The target is 7,8-dihydroneopterin aldolase from Verrucomicrobiota, possibly a single domain of it: MFSRKNRTADLILVEELELRSRIGITEEERAEPQRLTVSLELEPARSLSGLGDDLAATVDYFRVCEAVKQLAAERPRSLLETLAEEIAQLILGKFAVCGVTVEVRKYILPDTRWVAVRLRRPE

The starting binder is a nanobody (VHH): QVQLQESGGGLVQAGGSLRLSCAASGSDFRIKETGWYRQAPGKQRELLASIFINGFKIYADSVKDRFTISRDNAKNTVYLQINSLKPEDTAVYYCNSHIMDSAGYVSEYWGQGTQVTVSS

Here is the predicted structure of the unmutated complex.
């Protein structure tokens, strides 16, 4: 029997949230914040039906965005994978979310528009 | 009604160690994340470390080589081992947890704090 909850039914989406982050494998790259974007697919722990227009019954995506921006800015990291993992865990740990897909895009490489890490948690 | 209780603080000489404990009590709850924070007089409360339900951990850069967060699920207790203590580590240490109830709501809880004082 497939899971009682439908993993593709209801999502809350954040598209290309702007981040400033000190990230890269060299100290020179990490010296100044660089532009990243993050896109999120949030699987709410509760159905989106029957909310009664009550913010407490759903996931507050404004607070999610603020928390993610703060996490990205507060310390340097070497890998996009590390930042993406921490974003996923922050969301799963502090919000009523039972699944999350995180895609972080970095724009610094010259011969591509962006490179990205996308991960889904829980796996 | 979940309550968090910190313990393990006290007076210690510079270079010493303490193990702080954060015990959760109550019924019908699932702890999703627990973090340790500290606040020195006149300063903002700062995050030191977090541990998540799946065992993933995050540390502030300032303490990651000296502090270790861990968890005993049987006791609903999260620990912060604080080693090589310096006078500047003197602060009230707080635990904070995000806890999900049976209806799926997630709420934030704070302990009352435990004082750590590091003498030279």
């Amino acid at each position: 029997m497939f899971s009682r909850k439908n993993r593709t039914a209801d999502l809350i989406l954040v598209e290309e949230l702007e981040l400033r982050s000190r990230i890269g494998i060299t100290e020179e790259e990490r010296a100044e914040p660089q532009r990243l974007t993050v896109s999120l697919e949030l699987e709410p722990a509760r159905s989106l039906s029957g909310l009664g227009d009550d913010l407490a019954a759903t996931v507050d995506y404004f607070r999610v965005c603020e928390a993610v921006k703060q996490l990205a800015a507060e310390r340097p990291r070497s890998l996009l994978e590390t930042l993406a993992e921490e974003i996923a865990q922050l969301i799963l740990g502090k919000f009523a979310v039972c699944g999350v897909t995180v895609e972080v895009r970095k724009y610094i490489l010259p011969d591509t528009r962006w490179v990205a890490v996308r991960l889904r948690r829980p796996e | 009604q979940v309550q968090l209780q910190e313990s393990g603080g006290g007076l210690v000489q510079a270079g010493g160690s303490l193990r702080l404990s954060c015990a959760a009590s109550g019924s019908d709850f699932r702890i999703k994340e627990t973090g340790w924070y500290r606040q020195a007089p006149g300063k903002q409360r700062e995050l030191l470390a977090s541990i998540f339900i799946n065992g993933f951990k995050i540390y502030a850069d300032s303490v990651k080589d000296r502090f270790t967060i861990s968890r005993d699920n049987a006791k609903n207790t999260v620990y912060l081992q604080i080693n090589s203590l310096k006078p500047e580590d003197t602060a009230v240490y707080y635990c904070n947890s995000h806890i999900m109830d049976s209806a799926g709501y997630v709420s934030e809880y704070w302990g009352q704090g435990t004082q750590v004082t590091v003498s030279s």

The site centers on a target helix bearing E85, E86, Q89, L90, L92, G93 and K94, and continues through F95, A96 and V97. A45, R46, A56 and A57 form a neighboring patch, with R75, R121 and P122 around the edges. Both chains are numbered sequentially, without an antibody numbering scheme. All structures and binding effects here are computed predictions, not laboratory measurements.

Each mutant is built on, and compared with, the best design so far, called the incumbent. Mutations always refer to the binder.

## Mutant 1: A103V/V106Y

Both mutations enlarge CDR3 side chains. A103 only grazes the target's R46, while V106 rests against its F95 and A96. The mutant scores below the starting design and cannot be placed reliably on the target. Tyrosine may be too bulky for the space valine fills, but either mutation could be responsible.

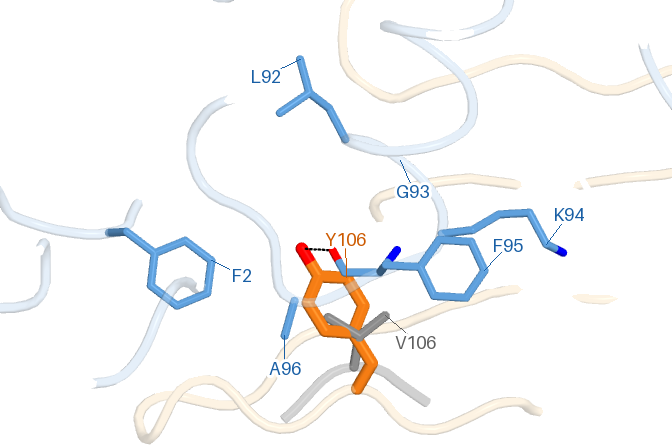
V106Y beside target residues L92 to A96 and F2, with the old side chain in gray, the new one in orange and the target's residues in blue. Only one of the repeated predictions is pictured each time, with dashes for its possible hydrogen bonds; only those that persist from model to model count as bonds in the text.

## Mutant 2: H98R/Y105R

Two CDR3 rings become arginines. H98 lies against the target's K94, and Y105 hydrogen-bonds to the target's R46 while contacting R46, A56 and A57. The pair is predicted to bind worse, and its position on the target is uncertain. Each arginine would bring positive charge toward a positive target residue, so repulsion at either place is plausible.

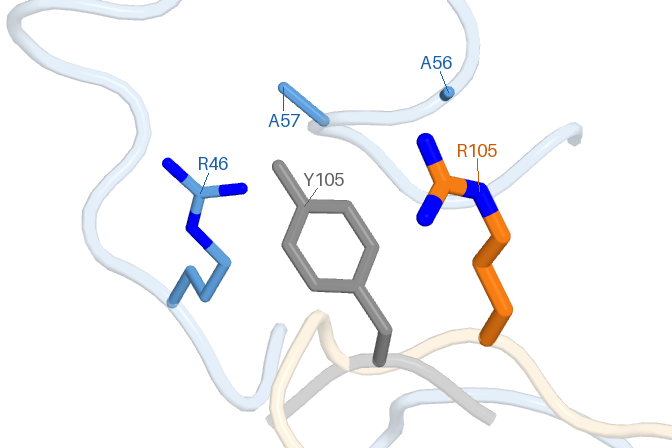
Y105R with target residues R46, A56 and A57.

## Mutant 3: G104I

G104 in CDR3 has no side chain and makes only glancing contact with the target's A45, R46 and A96. With isoleucine here, the mutant scores far above the starting design and becomes the incumbent.

I104 settles against A45, although the binder's K32 loses a hydrogen bond to the target's F95 backbone. The likely gain is that a hydrophobic side chain covers surface that glycine left open. Replacing glycine may also stiffen the loop.

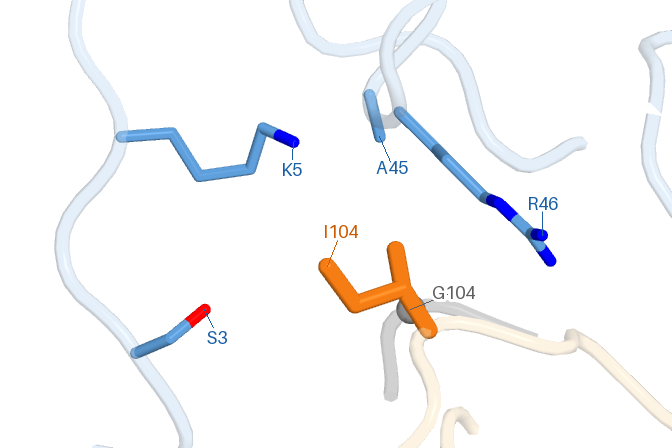
G104I with target residues S3, K5, A45 and R46.

## Mutant 4: F52E/Y105I

F52 in CDR2 lies on the target helix at Q89, L90 and G93. Y105 hydrogen-bonds to the target's R46 and touches its A56 and A57. Replacing both rings gives a mutant that scores far below the incumbent, with no dependable binding geometry. Burying glutamate against L90 would probably be costly, though its effect cannot be separated from that of Y105I.

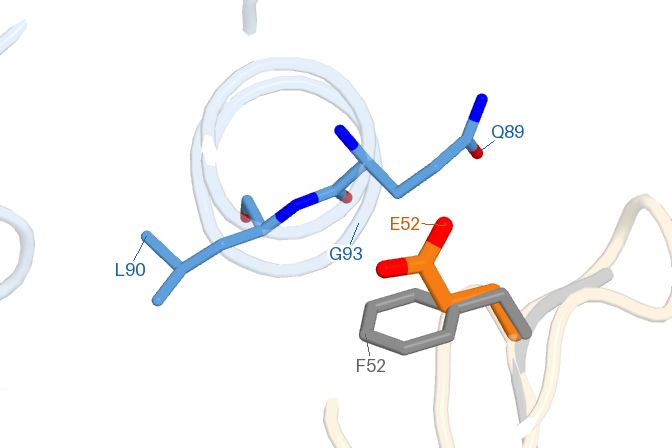
F52E, overlaid on the earlier design's pose, with target residues Q89, L90 and G93.

## Mutant 5: F29M/K32Q

In CDR1, F29 has no lasting target contact, whereas K32 hydrogen-bonds to the backbone of the target's L92 and leans on G93. This mutant is predicted to bind far worse, and no clear pose emerges.

Lysine suits the end of a helix, where backbone carbonyls are exposed, and the shorter, neutral glutamine may serve them poorly. F29M could also disturb the loop from within.

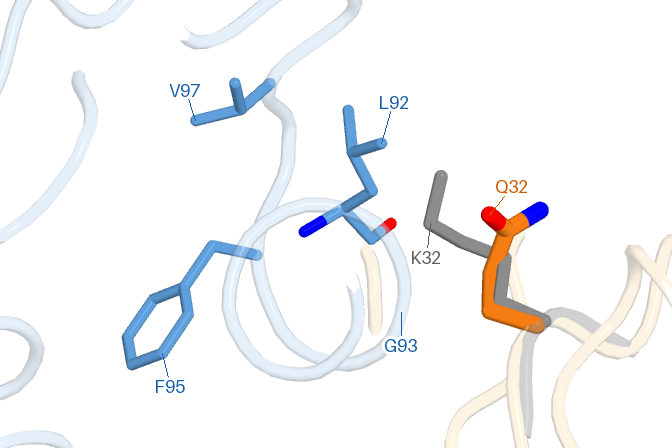
K32Q, overlaid on the earlier design's pose, with target residues L92, G93, F95 and V97.

## Mutant 6: Y105W

Tryptophan replaces the CDR3 tyrosine that hydrogen-bonds to the target's R46 and meets its A56 and A57. The mutant falls far below the incumbent and has no well-defined placement. Since the residue remains aromatic, shape is a likely cause: the larger double ring may not fit this patch.

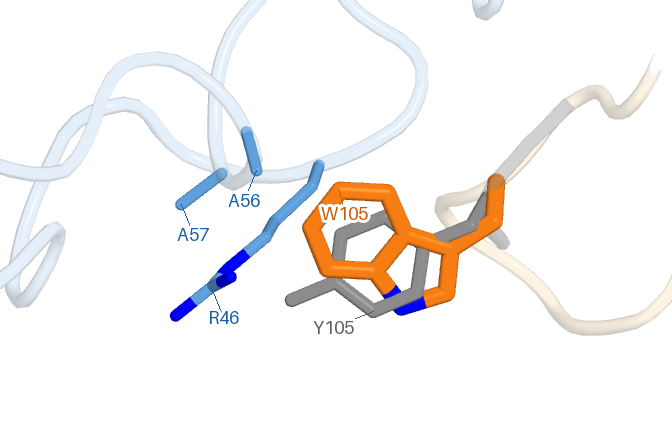
Y105W with target residues R46, A56 and A57.

## Mutant 7: N54Q

N54 in CDR2 hydrogen-bonds to the target's Q89, and glutamine offers the same amide on a chain one carbon longer. The mutant is predicted to bind far better and takes over as the incumbent, carrying N54Q and G104I.

Q54 keeps the bond to Q89 and also reaches the target's L92. Elsewhere, the binder's K32 gains hydrogen bonds to the target backbone at F95 and V97, while F52 loses contact with G93. The added length seems to improve the fit against the helix without giving up the polar partner.

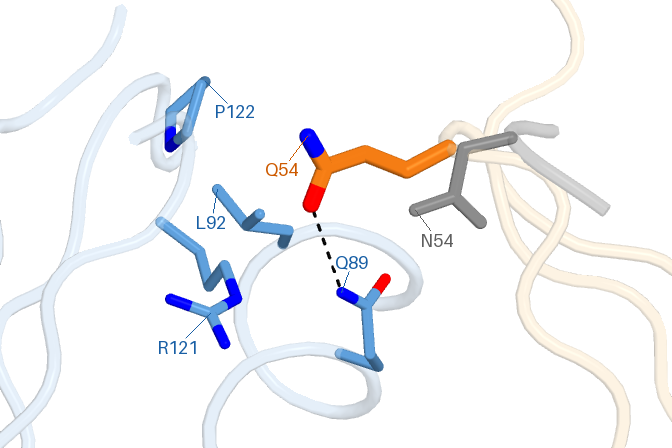
N54Q with target residues Q89, L92, R121 and P122.

## Mutant 8: F52W/I104G

F52, which contacts the target's Q89 and L90, grows to tryptophan. I104, now against the target's A45 and R46, reverts to glycine. The result scores far below the incumbent, and its pose is unresolved. Undoing G104I probably accounts for some of the loss, so this mutant says little about tryptophan itself.

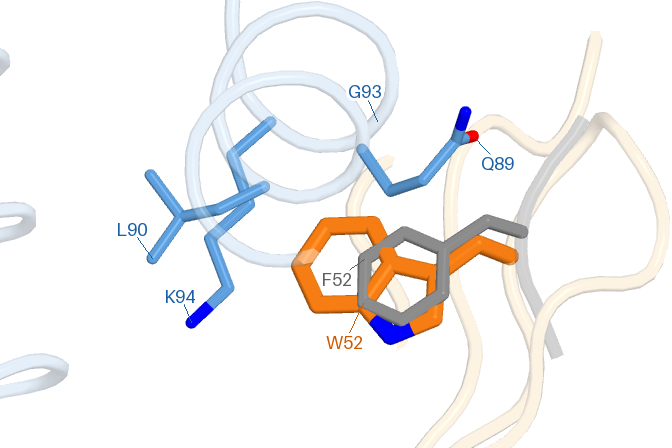
F52W with target residues Q89, L90, G93 and K94.

## Mutant 9: A103Q

A103 in CDR3, which brushes the target's R46, becomes a longer, polar residue. The mutant scores about level with the incumbent, so alanine stays.

The backbone of Q103 hydrogen-bonds to R46, and the binder's Y105 gains contact with that arginine. However, I104 loses its own contact with R46, and K32 loses its bonds to the target's F95 and V97. The gains and losses appear to cancel.

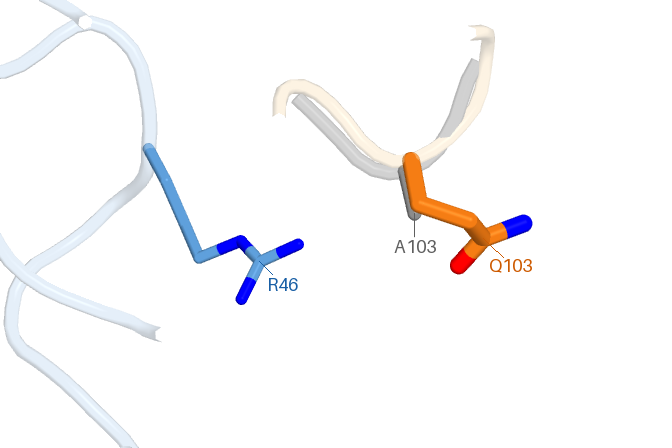
A103Q with target residue R46.

## Mutant 10: H98D

H98 in CDR3 rests against the target's K94, and aspartate puts a negative charge in its place. Predicted binding is far worse, and the complex has no reliable arrangement.

An acid beside a lysine might have formed a salt bridge, but opposite charges alone do not ensure a good fit. The histidine ring may supply contact with the lysine's hydrocarbon chain, or support for CDR3, that aspartate cannot.

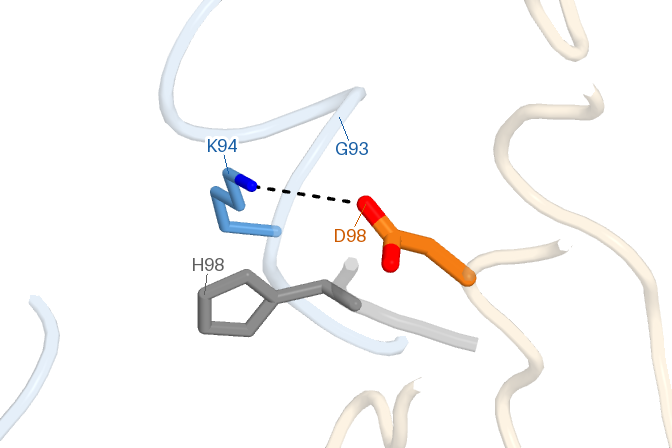
H98D with target residues G93 and K94.

## Mutant 11: F52T

Small, polar threonine replaces the CDR2 ring that covers the target's Q89 and L90. This mutant scores far below the incumbent.

T52 hydrogen-bonds to Q89, and the binder's E33 exchanges its close packing with the target's K94 for a salt bridge. But position 52 no longer covers L90, and the binder's Q54 loses both its bond to Q89 and its contact with L92. The new polar interactions apparently cannot repay the loss of the ring and the disruption next to it.

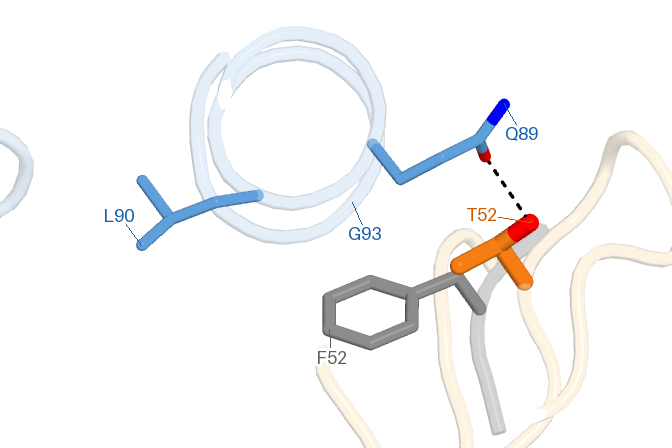
F52T with target residues Q89, L90 and G93.

## Mutant 12: F52Y/V106A

F52Y adds a hydroxyl to the ring lying on the target's Q89 and L90, and V106A trims the side chain that meets its F95 and A96. Together they are predicted to bind far worse, without a trustworthy pose. The hydroxyl may lack room or a partner, and alanine may leave a gap. The double mutant does not distinguish these explanations.

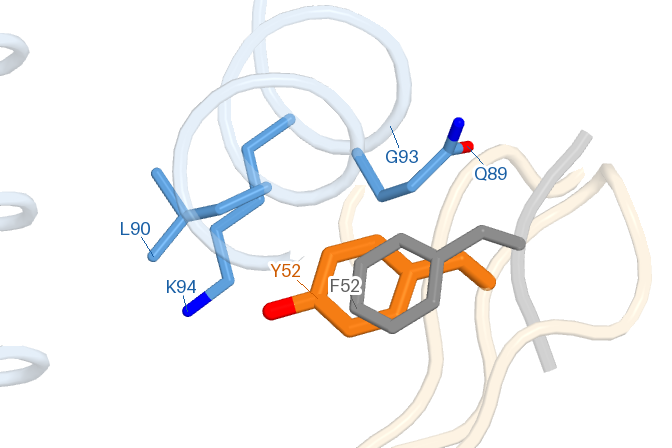
F52Y with target residues Q89, L90, G93 and K94.

## Mutant 13: I58L/I104L

Two isoleucines become leucines, moving the branch point without changing size. I58 in CDR2 contacts the target's E86, and I104 in CDR3 contacts its A45 and R46. The mutant scores above the incumbent and replaces it, so both leucines go forward with Q54.

The old contacts persist, and the backbone of L104 adds a hydrogen bond to R46. The binder's Y105 also comes against R46, while Q54 reaches the target's P122. Leucine may let CDR3 sit more closely, but neither mutation can be credited alone.

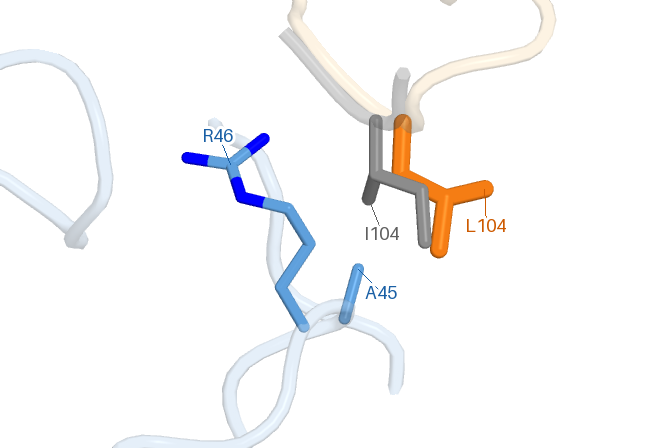
I104L with target residues A45 and R46.

## Mutant 14: M100Y

M100 in CDR3 makes only light contact with the target's A45 and A96. With tyrosine in its place, the mutant scores far below the incumbent and cannot be positioned with confidence. Such slight contacts do not explain the loss. A rigid ring may crowd the loop where flexible methionine fits.

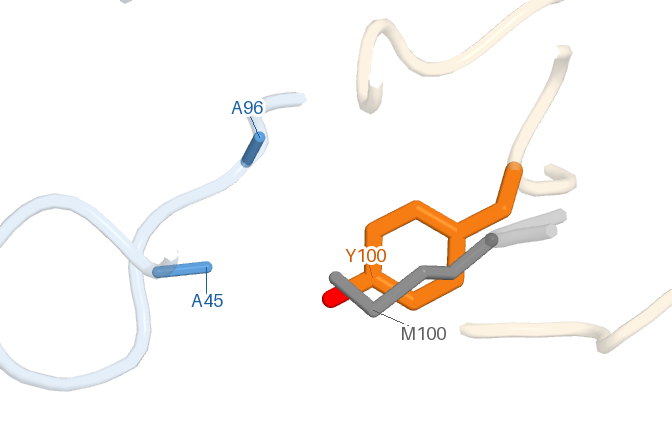
M100Y with target residues A45 and A96.

## Mutant 15: D28N

This mutation removes a negative charge from a CDR1 residue that has no persistent contact with the target. Predicted binding is essentially unchanged, and the incumbent stands. N28 also stays clear of the target, which suggests that the charge here matters little.

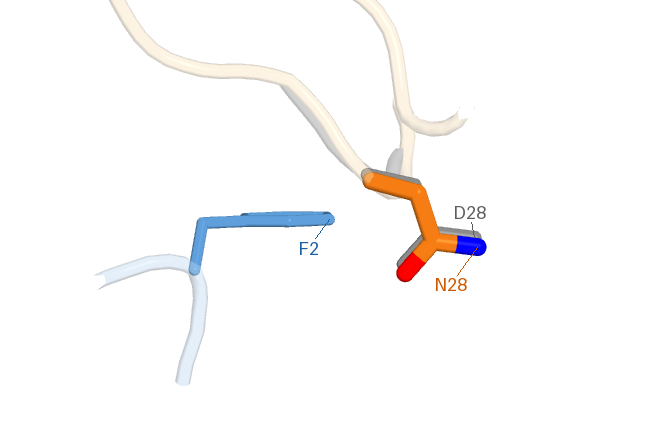
D28N with target residue F2.

## Mutant 16: D101N

The same acid-to-amide exchange is made in CDR3, where D101 has no regular target partner. The mutant scores on a par with the incumbent and is not kept. N101 just skims the target's F2, apparently too lightly to make a difference.

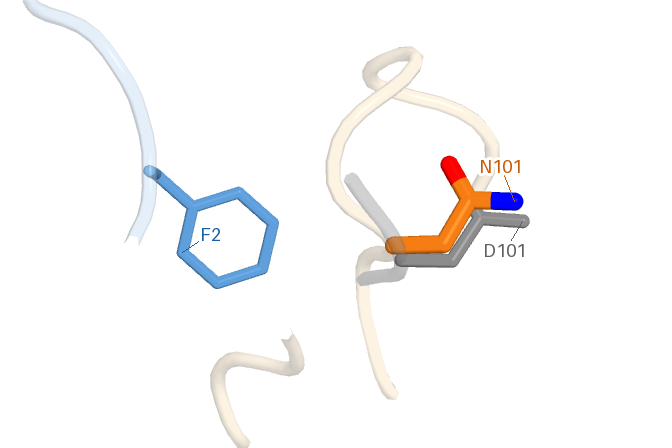
D101N with target residue F2.

## Mutant 17: Y105L

In the incumbent, Y105 lies against the target's R46, A56 and A57, without its earlier hydrogen bond. The leucine mutant is predicted to bind about equally well, and tyrosine is retained.

L105 only grazes R46 and A56, so the ring's contacts seem dispensable in this background. Set beside Y105W, which was made on an earlier incumbent, this suggests that the position tolerates a smaller side chain more readily than a larger one.

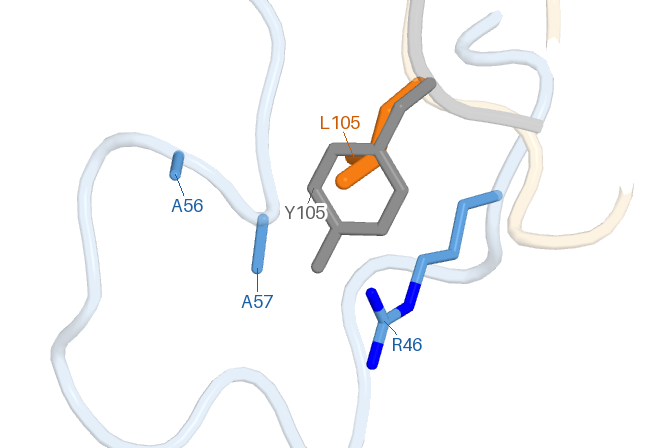
Y105L with target residues R46, A56 and A57.

## Mutant 18: Q54L/H98E

Q54 in CDR2 hydrogen-bonds to the target's Q89 and contacts L92 and P122, while H98 in CDR3 sits against the target's K94. The double mutant scores far below the incumbent, with no settled pose. Leucine cannot make the amide's hydrogen bond, and glutamate repeats the acidic substitution that fared badly in H98D. Either or both could explain the drop.

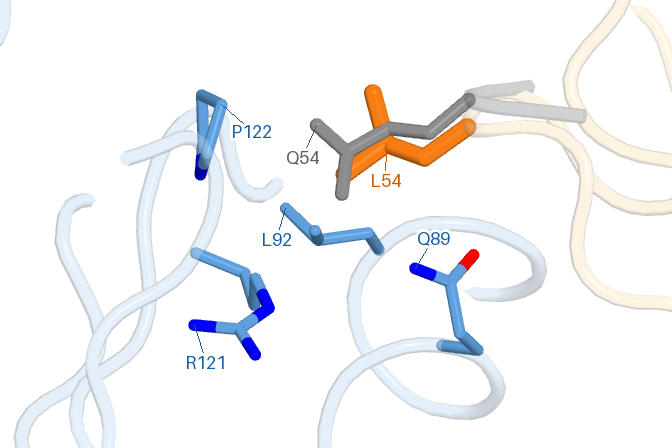
Q54L with target residues Q89, L92, R121 and P122.

## What the predictions favor

The best design is mutant 13, which differs from the start by N54Q/I58L/G104L. It is predicted to bind far better than the starting nanobody, and its interface is modelled with confidence.

Its sequence is: QVQLQESGGGLVQAGGSLRLSCAASGSDFRIKETGWYRQAPGKQRELLASIFIQGFKLYADSVKDRFTISRDNAKNTVYLQINSLKPEDTAVYYCNSHIMDSALYVSEYWGQGTQVTVSS

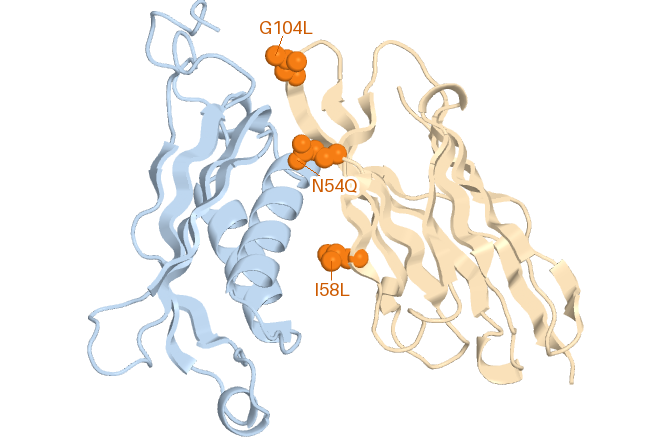
The final complex, with the target in pale blue, the binder in pale orange and the side chains that differ from the start as orange spheres.

Along the target helix, the predictions favor phenylalanine at binder position 52, covering Q89 and L90, and glutamine at 54, long enough to reach L92 while hydrogen-bonding to Q89. The binder's I53 adds contact with L92, F56 lies over E85, E86 and Q89, and L58 meets E86. At the helix end, the binder's K32 bonds to the backbone of L92, F95 and V97, while E33 and H98 rest against K94.

On the neighboring patch, the predictions favor a branched hydrophobic residue at binder position 104, against the target's A45 and R46. Position 105 accepts tyrosine or leucine, and V106 covers the target's F95 and A96. The support for keeping K32 and V106 is less direct, since they were changed only in double mutants.

The clearest things to avoid are threonine at 52, aspartate at 98, tyrosine at 100, glycine at 104 and tryptophan at 105. Amides at 28, 101 and 103 make little predicted difference. Overall, the predictions favor closely fitted side chains that preserve existing hydrogen bonds, and new polar contacts do not appear to compensate for lost packing.